Antibody substitutions against a cyanobacterial FHA domain

Target, an FHA domain-containing protein from Cyanophyceae: MSQPTQPDSVTQLQAHQPRLVHVRTGTVVQIPRHQNVLLMGKPNDHLPPDINVAVFPDADVVSRIHARLVVQDAQLAIEDMGSTNGTYVNGQRLRPGERCSLQVGDWIALGKEDKVTFLLQQE

Starting Fv, with heavy chain (HC) and light chain (LC) each numbered sequentially: VH: EVQLVESGGGLVQPGGSLRLSCAASGFTLSNAYMHWVRQSPGKGLEWVARILPVIGSTRYADSVKGRFTISADTSKNTAYLQMNSLRAEDTAIYYCSRQQGDSGDGANYWGQGTLVTVSS VL: DIQMTQSPILLSASVGDRVTITCRASQDISNYLAWYQQRTNGSPRLLIYSATNLQSGVPSRFSGSRSGTDFTLTISSLQPEDIADYYCQQMYSSPYTFGAGTKVEIK

Co-folded model of the target and the binder:
């Protein structure tokens, strides 16, 4: 009975990066490691979103400037940016100005009725 | 081929309970919206509940909130409707249906329905 | 709750007629409107999704249109097999309400 060496365990720890998965299509959205703030929404005349949700079904429930992901000290959080239909974490609508910390297994809905929803996963 | 088969209907007294099952085949249930829709004499079609199984997110009609629970078991590819505190007005044929991820619109597959009769 | 006002309740027409069924939503629902056909003793069958899109396998004589909150199902040339009940349903916001239905019959 022998144990694998530490190099195998270290390799597995490096593979545990957070990602978003669009739940209805299975599409993976990578979270860039070197950005502190990622804007979520749809293309507009001034500034493209960092995470463009227009590519997903039912994106018309999502505001052009909808929400932002904030990465600080390896912690992930989300804020609503004044969206028309709201931002929801595990079914709870965020309050104005609220920054909600996210954990693996949480899901984020942009807009109503779970139409555009992402699951936060590792790997 | 996509098929949905409802079961669990029957005769029950007011205040009683039933659990309906919707066995799905030909697709993986986890990524689809699954709905229950009922039809009673004089009322046409009435939407009851839906679930998105991958996240367990549910919605209910006001007439059934607190009494009915929609659920899914993805390992059995089956959706359920637990109906408690049944009333005479719950008497209906209950359909399950699948709304595939085409823009979030209507249900493109339906079962044949299962009859629930709530009577003394 | 979003109310879907469907009319007419009963539609009698001759084979070959152009028939029109309407639903009006009590608020904006974008294009989240589906039309269903239900024949006697049958399950509902999707005809139109997203207000205007013809479902696969549905005859091209069926079409859907939208003007604001007014939605229309048209059968360009009524056939005997089109005798059925027809329902609209909004899918914008729960509860996902149906219209009351339209019975189509041949006179």
């Amino acid at each position: 009975m022998s144990q694998p060496t530490q190099p195998d365990s270290v390799t597995q720890l490096q593979a545990h990066q957070p990602r978003l998965v669009h739940v209805r299509t299975g599409t993976v959205v990578q979270i860039p490691r070197h950005q502190n703030v990622l804007l979520m929404g749809k293309p507009n005349d001034h500034l493209p979103p960092d995470i463009n949700v227009a590519v997903f079904p039912d994106a018309d429930v999502v505001s052009r400037i909808h929400a932002r992901l904030v990465v600080q000290d390896a912690q992930l959080a989300i804020e609503d940016m004044g969206s028309t239909n709201g931002t929801y974490v595990n079914g709870q609508r965020l309050r104005p100005g609220e920054r909600c910390s996210l954990q693996v297994g949480d899901w984020i809905a942009l807009g109503k009725e779970d139409k555009v929803t992402f699951l936060l996963q590792q790997e | 081929e996509v098929q949905l088969v409802e079961s669990g209907g029957g005769l029950v007294q007011p205040g009683g309970s039933l659990r309906l099952s919707c066995a799905a085949s030909g697709f993986t249930l986890s990524n689809a919206y699954m709905h229950w829709v009922r039809q009673s004499p004089g009322k046409g079609l009435e939407w009851v509940a839906r679930i998105l199984p991958v996240i367990g997110s549910t919605r209910y009609a006001d007439s059934v909130k607190g009494r009915f629970t929609i659920s899914a078991d993805t390992s059995k590819n089956t959706a359920y409707l637990q109906m408690n505190s049944l009333r005479a007005e719950d008497t209906a044929i209950y359909y399950c249906s699948r709304q595939q991820g085409d823009s979030g619109d209507g249900a493109n597959y339906w079962g044949q329905g299962t009859l629930v009769t709530v009577s003394s | 709750d979003i109310q879907m006002t469907q009319s007419p309740i009963l539609l009698s027409a001759s084979v070959g007629d152009r028939v029109t069924i309407t639903c009006r939503a009590s608020q904006d629902i974008s294009n989240y409107l589906a039309w269903y056909q239900q024949r006697t003793n049958g399950s509902p069958r999707l005809l139109i999704y997203s207000a205007t899109n013809l479902q696969s396998g549905v005859p091209s004589r069926f079409s859907g249109s939208r003007s604001g909150t007014d939605f229309t199902l048209t059968i360009s040339s009524l056939q005997p097999e089109d005798i059925a009940d027809y329902y609209c349903q909004q899918m914008y916001s729960s509860p996902y309400t149906f219209g009351a239905g339209t019975k189509v019959e041949i006179k």

Nothing was measured in a lab: both the structures and the effect of each change are computer predictions.

1. The LC Tyr32Phe + LC Tyr96Leu mutant performed about as well in silico as the parent sequence and was not kept. In CDR-L1, Phe32 still lay against target Asp58, Asp60, Val61 and Lys115, but lacked the hydroxyl that had hydrogen bonded to Asp60. In CDR-L3, Leu96 gave up tyrosine's packing and hydrogen bond with target Glu113. A new bond from HC Tyr33 to the target's Lys115 backbone may have offset these losses.

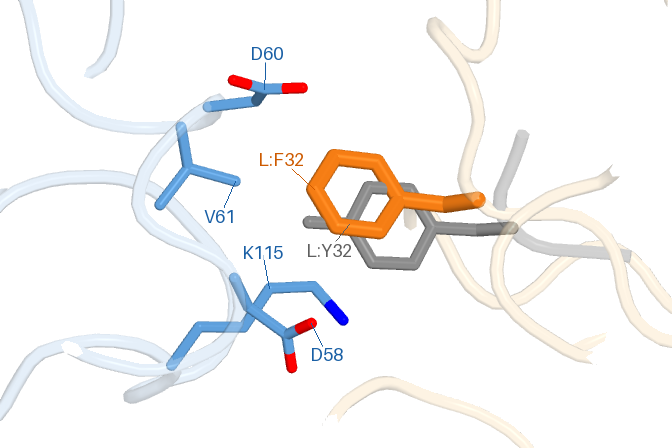
LC Tyr32Phe, with the old side chain gray, the new one orange, and target Asp58, Asp60, Val61 and Lys115 blue. Here and below, any dashes link polar atoms that lie close in one sampled model; only those that persist from model to model count as bonds in the text.

2. LC Ser30His gave a better predicted binder, which became the parent sequence. Serine and histidine both hydrogen bonded to target Asp60 from CDR-L1, so the contacts alone did not explain the gain. The longer imidazole side chain may have met the carboxylate at a better angle.

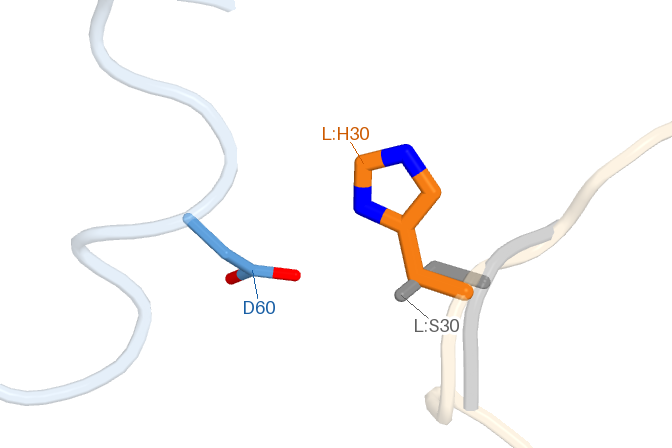
LC Ser30His beside target Asp60.

3. HC Tyr33Met + LC Tyr32Arg underperformed badly in silico and was dropped. No reliable complex was predicted. In the parent sequence, HC Tyr33 of CDR-H1 rested on target Arg24 and bonded to the backbone of Glu113 and Asp114, while LC Tyr32 covered the target's Asp58–Val61 patch and bonded to both aspartates. Replacing two rigid rings with flexible chains may have cost too much packing, though neither substitution was tested alone.

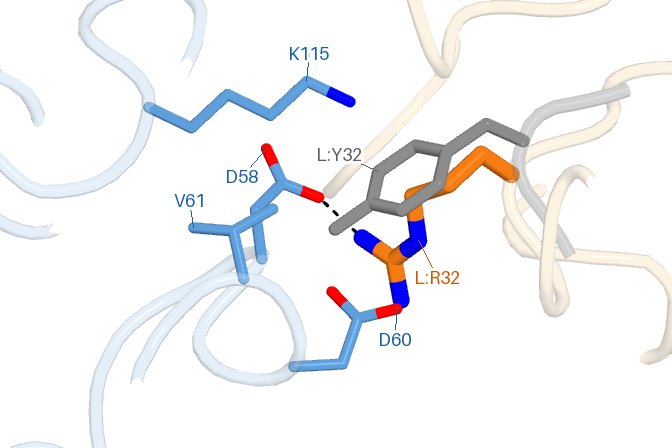
LC Tyr32Arg with target Asp58, Asp60, Val61 and Lys115.

4. LC Ser93Tyr + LC Tyr96Thr made a much poorer predicted binder and was set aside. Tyr93 only grazed target Lys112, and the short Thr96 lost hold of target Glu113. The hydrogen bonds from LC His30 to target Asp60 and from LC Ser94 to target Glu113 also disappeared, while HC Asp105 sat near the similarly charged target Asp58. Since the first mutant had tolerated losing Tyr96, this wider disruption was the likelier cause.

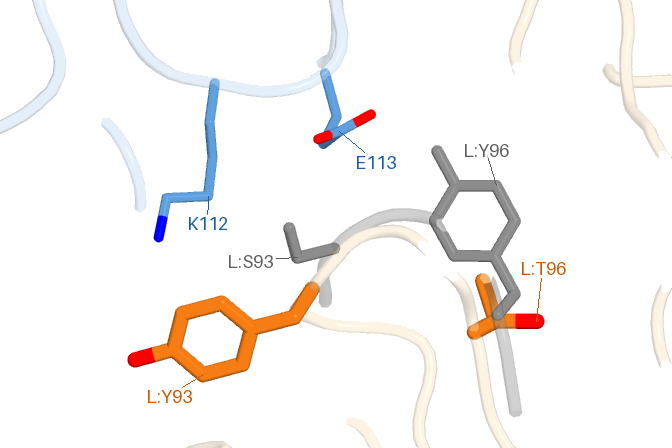
LC Ser93Tyr + LC Tyr96Thr near target Lys112 and Glu113.

5. LC Tyr32Ile + LC Ser94Asn was expected to hurt severely, so the parent sequence stood. The mutant could not be placed on the target with confidence. Isoleucine offered neither tyrosine's flat face nor its hydroxyl for target Asp58 and Asp60, and asparagine may have been too long to reproduce serine's hydrogen bond to target Glu113. Either could have been responsible.

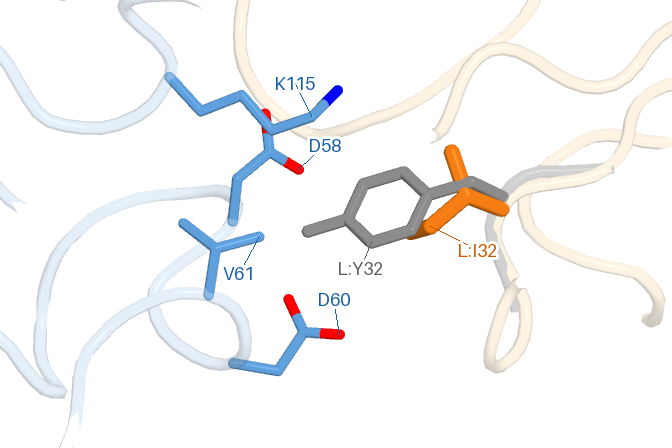
LC Tyr32Ile, overlaid on the parent's pose, with target Asp58, Asp60, Val61 and Lys115.

6. HC Ser57Thr underperformed in silico and was not carried forward. Like serine, this CDR-H2 threonine packed against target Trp107 and hydrogen bonded to Asp114. It also pressed against Asp114, and HC Ile55 gained contact with target Thr117. The contacts did not account for the decline, although the extra methyl group may have crowded a snug site.

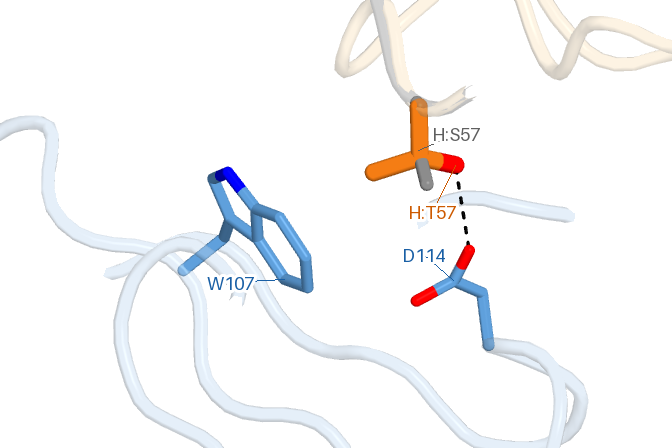
HC Ser57Thr between target Trp107 and Asp114.

7. With LC Ser94Ile, predicted binding fell sharply, and the mutant was discarded. Ser94 had donated a hydrogen bond from CDR-L3 to target Glu113, whereas the mutant had no dependable binding pose. This single substitution suggested that a bulky hydrophobic group was poorly suited to the space beside that carboxylate.

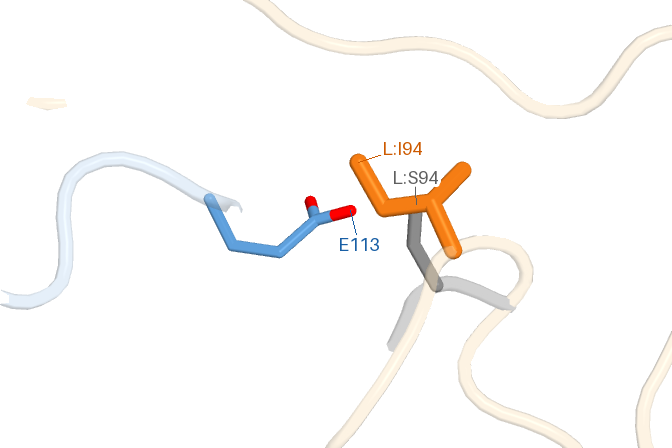
LC Ser94Ile next to target Glu113.

8. The HC Ile55Gln + LC Tyr96Phe mutant fell far behind the parent sequence in silico and was rejected. Its placement on the target was uncertain. Ile55, in CDR-H2, had packed against target Trp107 and Asp114, and a polar glutamine was probably a poor partner for the tryptophan ring. Phe96 removed the hydroxyl that bonded to target Glu113, but the first mutant had coped without it, making Gln55 the stronger suspect.

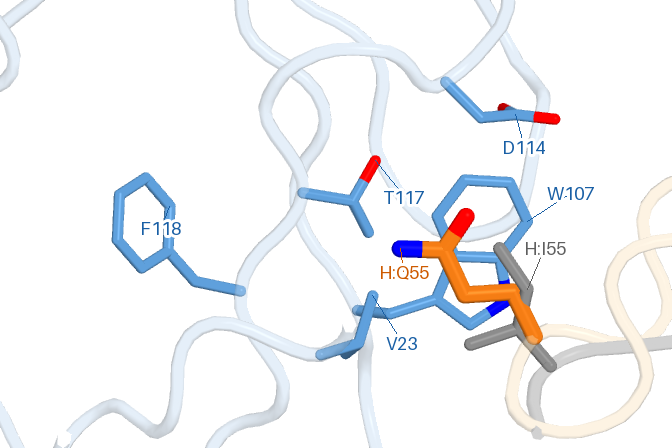
HC Ile55Gln, overlaid on the parent's pose, with target Val23, Trp107, Asp114, Thr117 and Phe118.

9. HC Ile55Phe was a far poorer predicted binder and was also left behind. Isoleucine's fit against target Trp107 and Asp114 gave way to a complex that could not be modelled reliably. Because phenylalanine is also nonpolar, hydrophobicity alone seemed insufficient here: the site probably needed isoleucine's compact, branched shape.

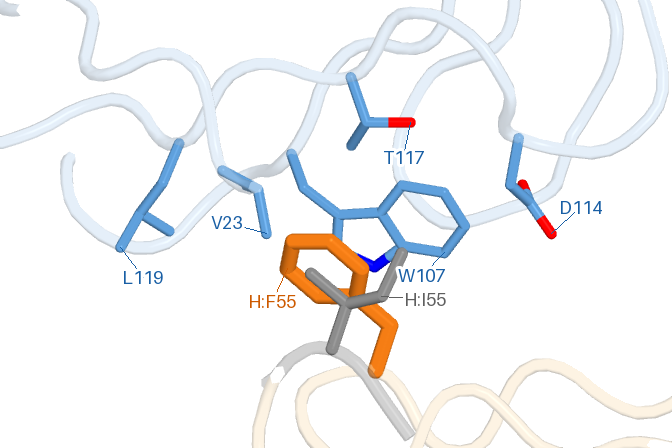
HC Ile55Phe among target Val23, Trp107, Asp114, Thr117 and Leu119.

10. HC Tyr33Phe + HC Gln99Arg outperformed the parent sequence in silico and replaced it. Phe33 lost tyrosine's hydrogen bonds to the target backbone, but kept its packing on target Arg24 and added Asp114. In CDR-H3, Gln99 had made no lasting contact, and Arg99 lay near target Arg24 and Lys115, which would normally repel it. Better ring packing was a plausible source of the gain, but the two substitutions were not separated.

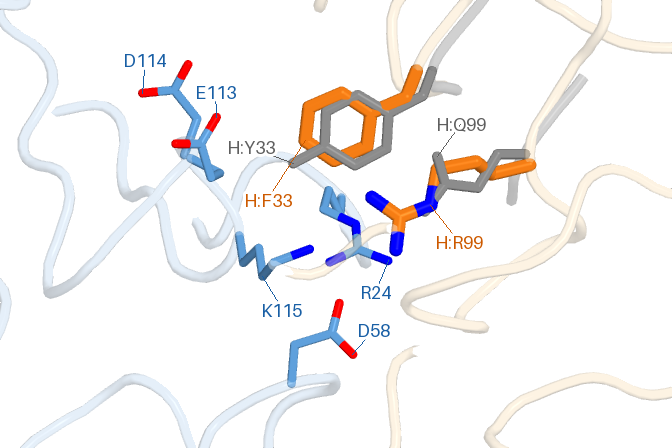
HC Tyr33Phe + HC Gln99Arg with target Arg24, Asp58, Glu113, Asp114 and Lys115.

11. LC Tyr32Lys left predicted binding essentially unchanged and was not adopted. Lysine formed salt bridges with target Asp58 and Asp60, but of tyrosine's packing it retained only Asp58. LC Ser93 and the LC Ser94 backbone gained bonds to target Glu113, while HC Asp105 came close to target Asp58, a like charge. Charge pairing apparently could stand in for the ring at this acidic patch.

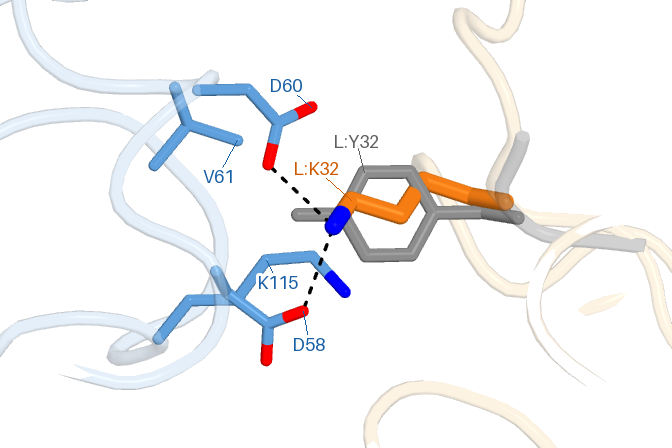
LC Tyr32Lys facing target Asp58, Asp60, Val61 and Lys115.

12. LC Tyr96Arg was expected to hurt, and the parent sequence was retained. Arginine might seem a natural partner for target Glu113, yet it formed no salt bridge and lost tyrosine's packing and hydrogen bond there. It ended up near target Lys115 instead. That repulsion probably contributed, despite a new bond from the LC Ser94 backbone to target Glu113.

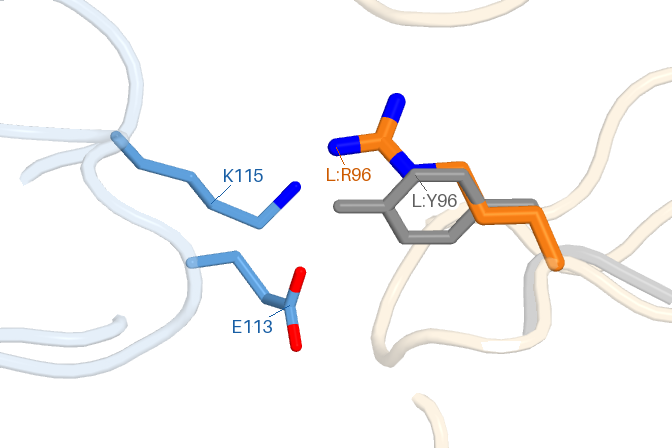
LC Tyr96Arg with target Glu113 and Lys115.

13. HC Ile55Met + LC His30Tyr yielded a much poorer predicted binder and was abandoned. Met55 touched the same target residues as isoleucine (Trp107, Asp114 and Thr117), but its neighbors HC Val54 and HC Ser57 lost their packing on target Val23 and Trp107, respectively. Tyr30 did not bond to target Asp60, and LC Tyr32 lost its bond there too. Both regions appeared to loosen, so neither substitution could be singled out.

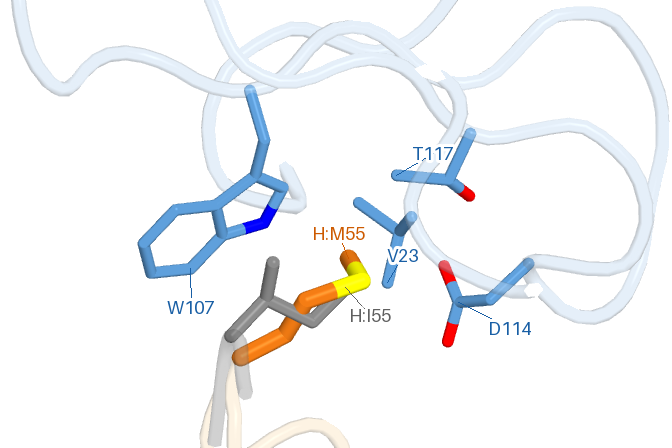
HC Ile55Met with target Val23, Trp107, Asp114 and Thr117.

14. HC Arg99Thr + HC Asp102Gly was roughly level with the parent sequence in silico and was not kept. Thr99 removed the positive charge near target Arg24 and Lys115 but made no stable contact. Asp102 had only brushed target Pro57, and Gly102 brushed Pro57 and Arg24. Neither CDR-H3 side chain seemed essential, hinting that Phe33 mattered more in mutant 10.

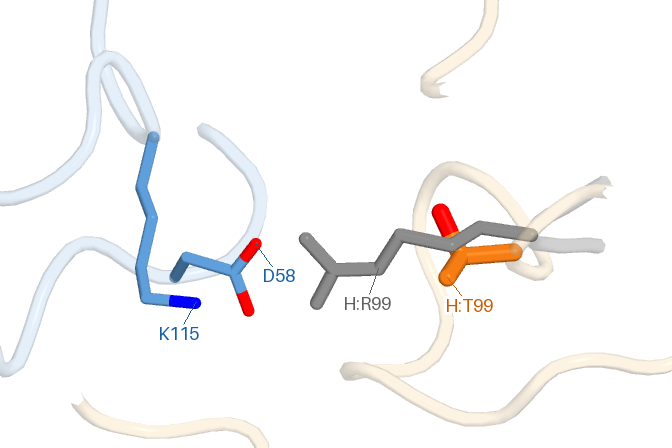
HC Arg99Thr near target Asp58 and Lys115.

15. HC Ala32Tyr + LC Tyr96Phe was expected to help and became the parent sequence. Neither alanine nor tyrosine at HC position 32, in CDR-H1, made steady contact, so any effect there was probably indirect. Phe96 kept the packing on target Glu113 without the hydrogen bond, while LC Ser93 and the LC Ser94 backbone gained bonds to that glutamate. The serines may have compensated for the missing hydroxyl, though the credit could not be divided between the substitutions.

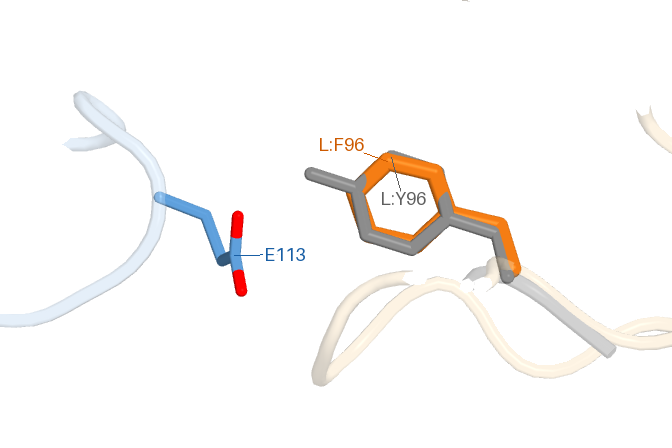
LC Tyr96Phe against target Glu113.

Mutant 15 was the best overall, a far better predicted binder than the starting Fv, with a confidently modelled interface. It carried HC Ala32Tyr + HC Tyr33Phe + HC Gln99Arg and LC Ser30His + LC Tyr96Phe. In this complex, HC Arg99 also formed a salt bridge with target Asp58.

Final sequence: VH: EVQLVESGGGLVQPGGSLRLSCAASGFTLSNYFMHWVRQSPGKGLEWVARILPVIGSTRYADSVKGRFTISADTSKNTAYLQMNSLRAEDTAIYYCSRRQGDSGDGANYWGQGTLVTVSS VL: DIQMTQSPILLSASVGDRVTITCRASQDIHNYLAWYQQRTNGSPRLLIYSATNLQSGVPSRFSGSRSGTDFTLTISSLQPEDIADYYCQQMYSSPFTFGAGTKVEIK

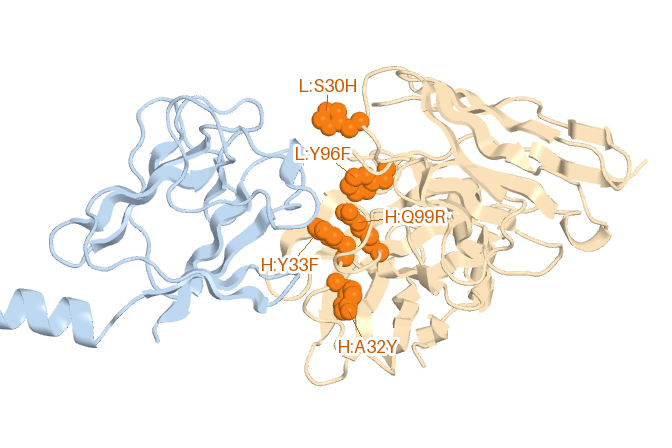
The final complex, with the target pale blue, the antibody pale orange and the substituted side chains as orange spheres.

Overall, the predictions favored surrounding target Glu113 and Asp114 with polar partners and flat rings. HC Arg50 and Arg59 supplied salt bridges, LC Ser93, LC Ser94 and HC Ser57 supplied hydrogen bonds, and aromatic residues at HC 33 and LC 96 supplied packing without needing hydroxyls. At target Asp58 and Asp60, they favored histidine at LC 30 and either a ring or a lysine at LC 32. Near target Val23 and Trp107, the preferred fit was compact and aliphatic, with HC Val54 and Ile55.

The predictions argued against added bulk at HC 55, HC 57 or LC 94, and against arginine at LC 96 beside target Lys115. Every mutant that replaced HC Ile55 or LC Ser94 fared much worse in silico, making those the first residues to preserve.